Q: The target is an SMI1/KNR4 family protein from Streptomyces: MLVFGVENQGGFFWSLLWSLDGPEADPTVWFREFDEEPIAEQEPLSGFLIQFSLFEASMSADYVALPRRLTAAQAARLTEALHLVPLRPFWPWAPTHFYVAPGLVVHVSSEDGEEFDVWAGASHRSALAPLADLPVDWIRFDG

The starting design is a 75-residue minibinder: GRYYLRLSLKNRSLEIELDTDDEEEAEAYGEHFKDLIEEIIEAAEENEDLEEALEALEELGISISSENIEVEEEN

Folding the sequences together gives this model.
Amino acid sequence: MLVFGVENQGGFFWSLLWSLDGPEADPTVWFREFDEEPIAEQEPLSGFLIQFSLFEASMSADYVALPRRLTAAQAARLTEALHLVPLRPFWPWAPTHFYVAPGLVVHVSSEDGEEFDVWAGASHRSALAPLADLPVDWIRFDG
Amino acid sequence: GRYYLRLSLKNRSLEIELDTDDEEEAEAYGEHFKDLIEEIIEAAEENEDLEEALEALEELGISISSENIEVEEEN
């Protein structure tokens, strides 16, 4: 069994079951929090790598837009002009979807389907323009 | 020592702990993983539904590449 981890302060990681003799072409990715039973991600490795890269892109971007928690109506309004990345939800405990536009990656997550957490990362300030006039409470808006 | 694969991104990396303490076996795992990643990248680039996602990643300076994979030993 191969195990891999993500550098973070939260004490969780991802792992693969993988063998040189006959590995799956697209293995299941297993999410594991410290001392808990592993949970399968919905995307196999192929989709997971895209999702993890999008997560890193948004979280490490130089320009950020971060609102306080949104209602479902606000989240729908925010993502209306963006392109939904057509992958299954990322992260078992807080299902996360990714949306993109030129120079912009946004991830939207919700544990309960009622309140939504959003993080937007952009390569330049003007890439945040699709978000500029939304009726939301911005903690940070670099655009 | 123990061996692991590291796939490096902009500010973070994915690390895969290998179930081996043999350097030659670790390198074989590394080569196999690089091949798998190359196949995944080729398939993603041919998938029209993922085009916008891959373009956004590139614009934000994030690249998924087998060249970013290293086999490392932890002593």

Where do they meet?

A: The binder's two helices cover a largely hydrophobic surface that includes target L45, L49, L54 and V85 to L87. Binder R12 forms a salt bridge with target E56, and the binder's second strand lies beside target V3 and F4. All structures and effects here come from computed predictions of the interface, not from measurements.

Q: What does L5I+I62L do, in the binder's first strand and a loop?

A: The ranking is essentially unchanged. Position 5 has no stable contact with either side chain. L62 keeps isoleucine's contacts with target S53 and A57 and adds E56, while binder L9 loses target F52 and E56. The starting design remains the baseline, which changes only when a variant outranks it.

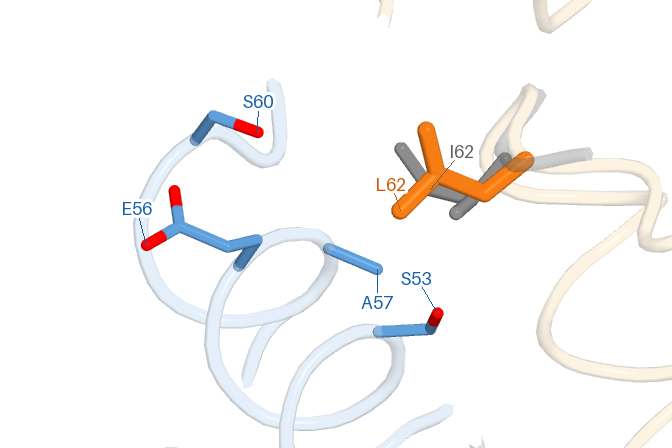
Binder I62L, with the old side chain gray, the new one orange, and target S53, E56, A57 and S60 blue. Throughout, dashed lines are the polar contacts of just the one model drawn; the discussion ignores those that don't recur across predictions.

Q: And A44Q+L54E, one substitution in each helix?

A: This variant ranks about level with the baseline. Unlike alanine, Q44 reaches target I50 and hydrogen-bonds to the backbone of target S46, but binder I64 loses target I50 and S53, possibly offsetting the gain. Position 54 stays disengaged.

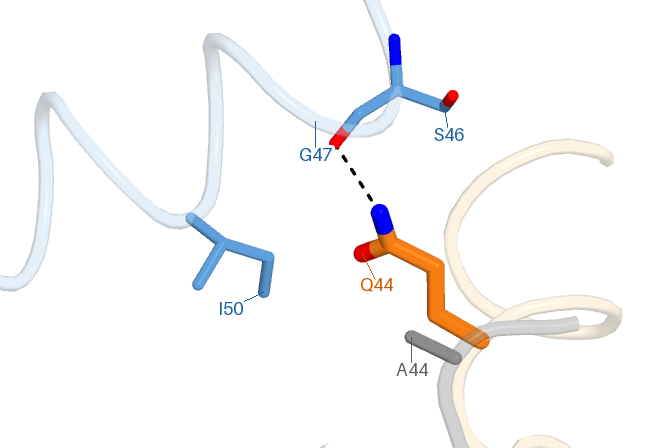
Binder A44Q with target S46, G47 and I50.

Q: What about I16V, in the second strand?

A: It is computed to be neutral. The shorter valine keeps target V3 and gives up F4, which suggests that the latter contact contributes little in this arrangement.

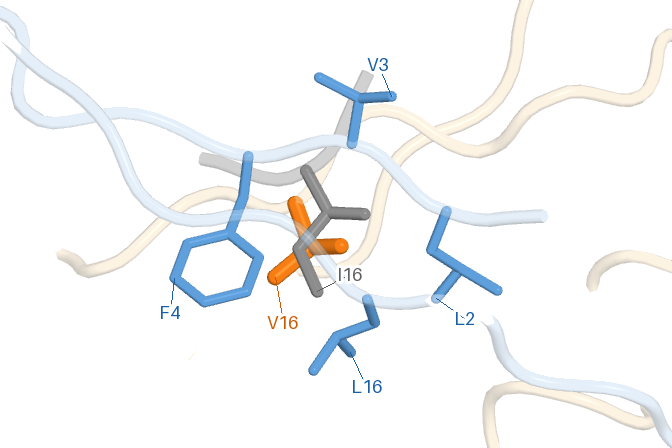
Binder I16V with target L2, V3, F4 and L16.

Q: How does R12M+S13N fare, where a loop enters that strand?

A: It ranks much the same. Methionine gives up the salt bridge but still lies against target E56 and adds F52, so nonpolar contact may compensate for the lost charge pair. Position 13 merely goes from grazing target E7 to grazing V6.

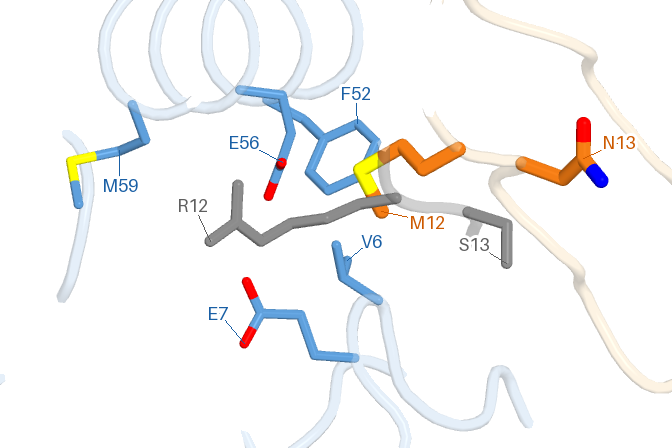
Binder R12M+S13N with target V6, E7, F52, E56 and M59.

Q: What happens with S13I+E17W, both in the second strand?

A: The ranking hardly moves. I13 finds no lasting partner. W17 loses glutamate's backbone hydrogen bond with target V3 and only brushes target L2 and V3, leaving its large ring little used at the interface.

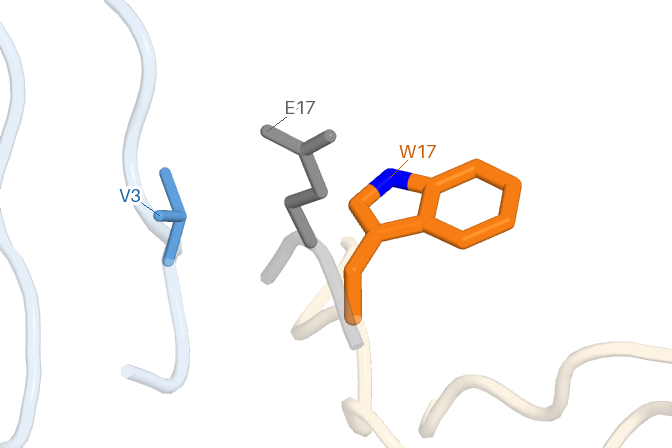
Binder E17W with target V3.

Q: And L50Y+L57S, in the second helix?

A: The pair is computed to be favorable and becomes the baseline. Y50 retains leucine's contacts with target P86 and L87 and also reaches target I50. S57 trades nonpolar contact with target S53 and L54 for a hydrogen bond to the S53 backbone. Elsewhere, binder R12 gains target F52, F55 and M59. The broader ring, the new bond or both could be responsible.

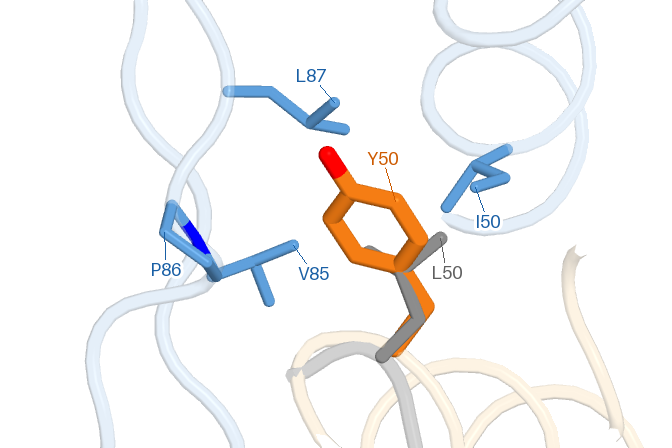
Binder L50Y with target I50, V85, P86 and L87.

Q: What comes of E17Y+L36R, in the second strand and first helix?

A: It ranks higher, so both substitutions carry forward. In the baseline, E17 only skims target L2 and V3, whereas Y17 rests against target S15 and forms backbone hydrogen bonds with L16 and W18, pairing with a target strand. R36 exchanges leucine's contact with target L45 for W18 and a hydrogen bond to the backbone of target A25. Strand pairing plausibly helps by satisfying exposed backbone groups, but neither substitution can take sole credit.

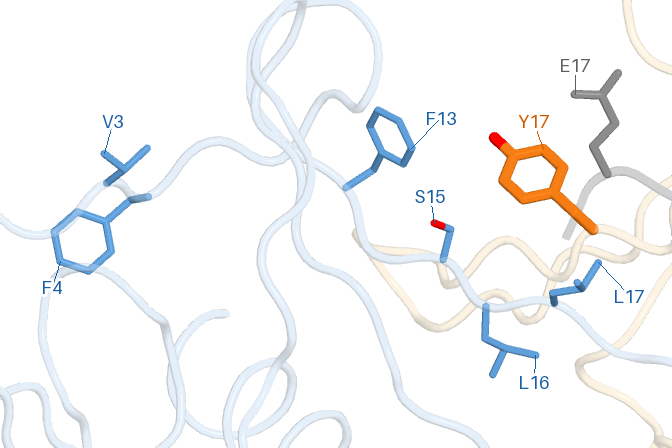
Binder E17Y with target V3, F4, F13, S15, L16 and L17.

Q: How about L9Y+S13V, in the loop and second strand?

A: This is computed to be strongly unfavorable. Y9 keeps target F52 and E56 and adds a hydrogen bond to target S53, but position 13 shifts from faint contact with target W14 and F52 toward V6, E7 and N8. Binder L14 loses target W14 and F48, and binder Y17 bonds to the backbone of target F4. The strand appears displaced, which may outweigh the new bonds.

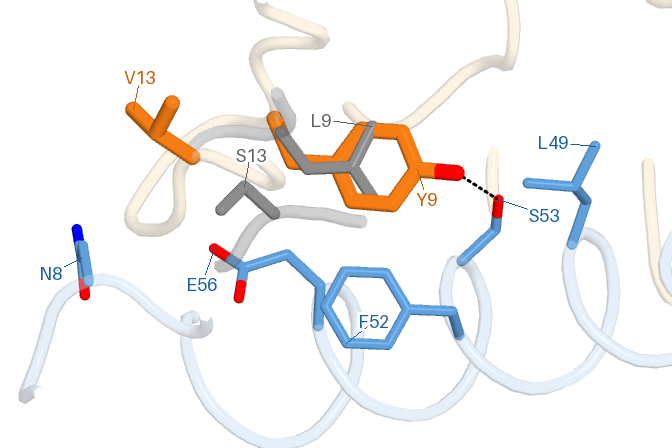
Binder L9Y+S13V with target N8, L49, F52, S53 and E56.

Q: What does L7F do, in the first strand?

A: It ranks higher and joins the baseline. Leucine touches target F52, while phenylalanine spans both L49 and F52, so the larger ring probably covers this hydrophobic helix surface more fully. Binder E52 also gains a hydrogen bond to target H83 and contact with V100.

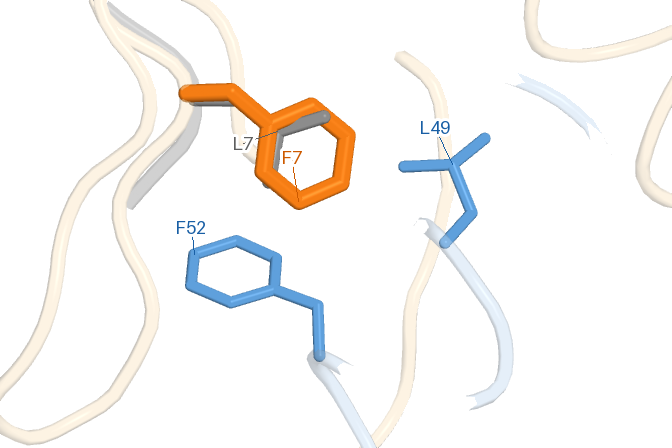
Binder L7F with target L49 and F52.

Q: And L14D+Y50H, in the second strand and second helix?

A: That variant ranks far lower. L14 nestles among target W14, S15, L16, F48 and F52; aspartate loses these contacts and puts a negative charge near the likewise negative target E56. H50 keeps target I50 and L87 but loses P86, including the hydrogen bond to its backbone. Charging a hydrophobic anchor is a likely cost, though histidine may contribute too.

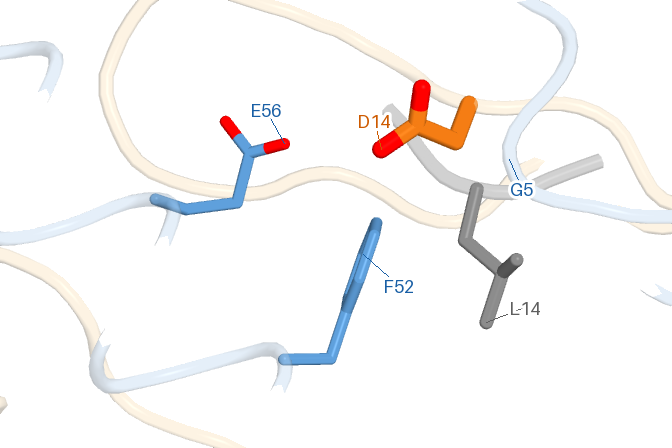
Binder L14D, with the old binder laid onto the new pose, beside target G5, F52 and E56.

Q: What about F33L+L54Q, one in each helix?

A: The computed effect is strongly unfavorable. L33 keeps target L16 and W18 but no longer reaches L45, and position 54 loses its faint touch on target I50 and S53. Binder S13 also loses its backbone pairing with target W14. The F33 ring may brace the interface by bridging target strand and helix, although its effect is not isolated.

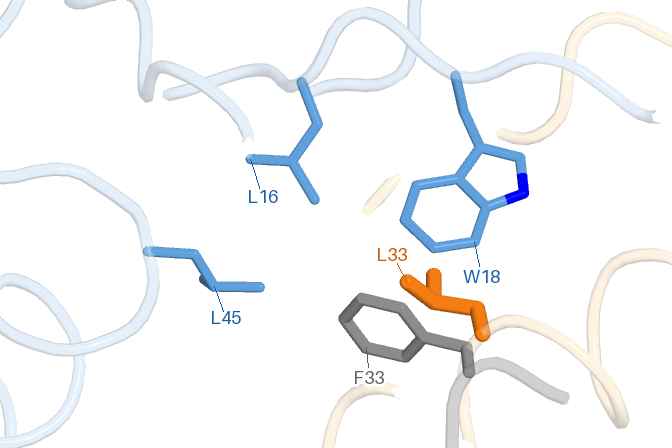
Binder F33L with target L16, W18 and L45.

Q: How does E15I+I16T fare, in the second strand?

A: It ranks lower. Position 15 switches its backbone pairing from target W14 and L16 to F4. The smaller, more polar T16 only grazes target L16 and W18, where isoleucine sits snugly. Either substitution could be drawing the strand away from its partner.

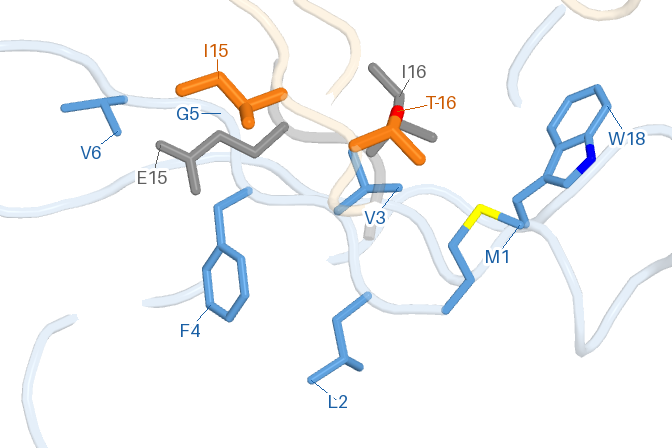
Binder E15I+I16T with target M1 to V6 and W18.

Q: And A44L, in the first helix?

A: No real change is computed. Alanine scarcely reaches target I50, while leucine meets S46, L49 and I50. However, binder I37 loses target L45 and binder I40 loses target L49. As with glutamine here, contacts seem to be redistributed without net benefit.

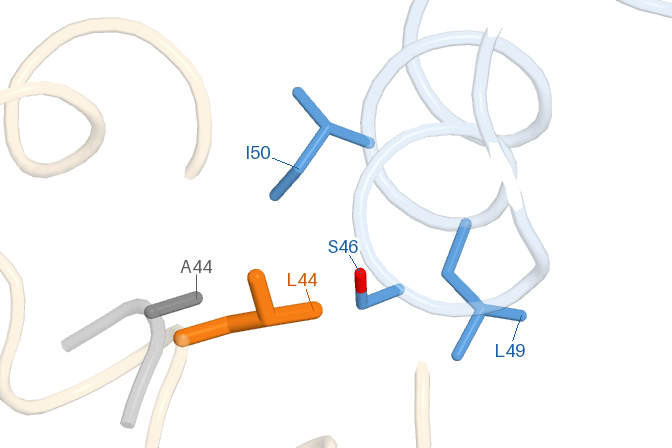
Binder A44L with target S46, L49 and I50.

Q: What happens with Y50A, in the second helix?

A: It is computed to be unfavorable. Alanine loses target P86 and L87, along with the hydrogen bond to the P86 backbone, and hardly reaches target I50. This single substitution supports a role for a large side chain here, without separating the value of the ring from that of the hydrogen bond.

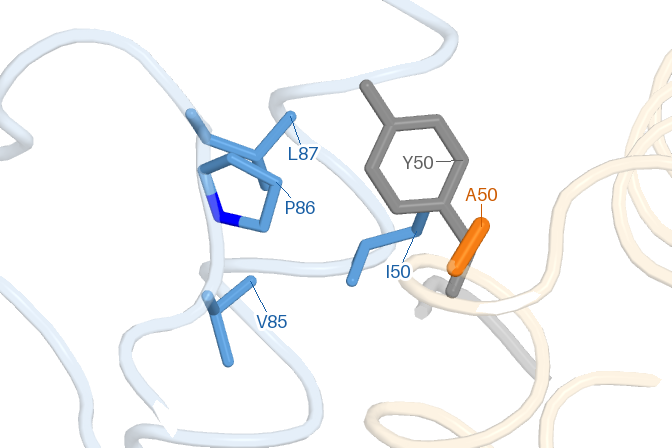
Binder Y50A with target I50, V85, P86 and L87.

Q: How about N11E, in the loop before the second strand?

A: It ranks on a par with the baseline. Glutamate loses asparagine's side-chain hydrogen bond to target E56 and brings like charges together, yet the backbone bond to E56 survives. That may be why the loop tolerates it.

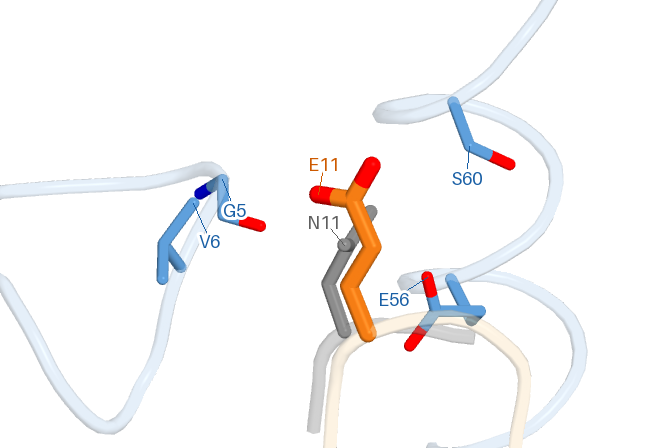
Binder N11E with target G5, V6, E56 and S60.

Q: What does Y17F+Y29F do, in the second strand and first helix?

A: It ranks much lower. F17 pairs with the backbone of target F4 instead of L16 and W18, and binder S13 loses its pairing with target W14. F29 keeps target L20 and adds W18. The strand again shifts, but the contacts do not explain why removing the hydroxyls moves it.

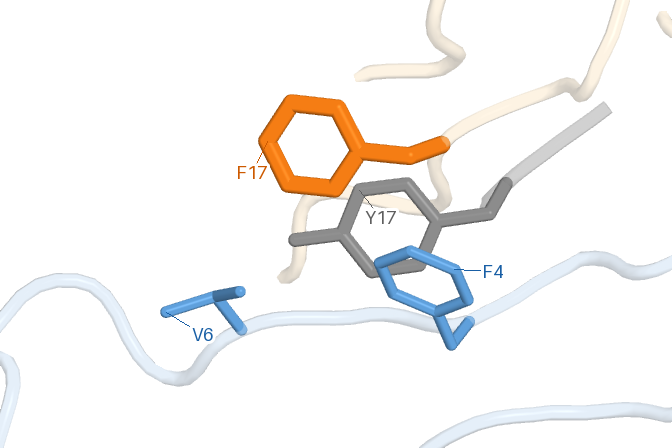
Binder Y17F, with the old binder laid onto the new pose, beside target F4 and V6.

Q: Which design ranks highest overall?

A: The one carrying L7F+E17Y+L36R+L50Y+L57S, which ranks far above the start and has a confidently predicted interface. Its sequence is: GRYYLRFSLKNRSLEIYLDTDDEEEAEAYGEHFKDRIEEIIEAAEENEDYEEALEASEELGISISSENIEVEEEN

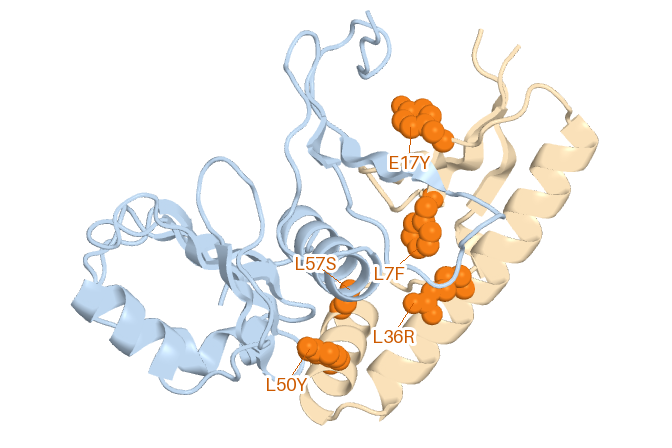
The whole final complex, with the target pale blue, the binder pale orange and the side chains that differ from the start as orange spheres.

Q: So what does this target want from a binder?

A: The predictions favor a strand, binder positions 13 to 17, paired with the backbone of target W14 to W18, with hydrophobic L14 and I16 and a tyrosine at 17. They also favor aromatic rings that span neighboring patches: F7 over target L49 and F52, F33 between target W18 and L45, and Y50 between target I50 and P86. Only positions 7 and 50 have support from single substitutions.

Around this core, binder R12 engages target E56, R36 lies against target W18, S57 hydrogen-bonds to target S53, and nonpolar L60 sits among target A57, V105 and A122. Extra bulk at binder position 44 brings no predicted gain.

The predictions argue against a tiny side chain at binder position 50 and, from paired substitutions, against a negative charge at 14 or a smaller residue at 33. Above all, they disfavor changes, however conservative they look, that shift the paired strand toward target F4 to V6.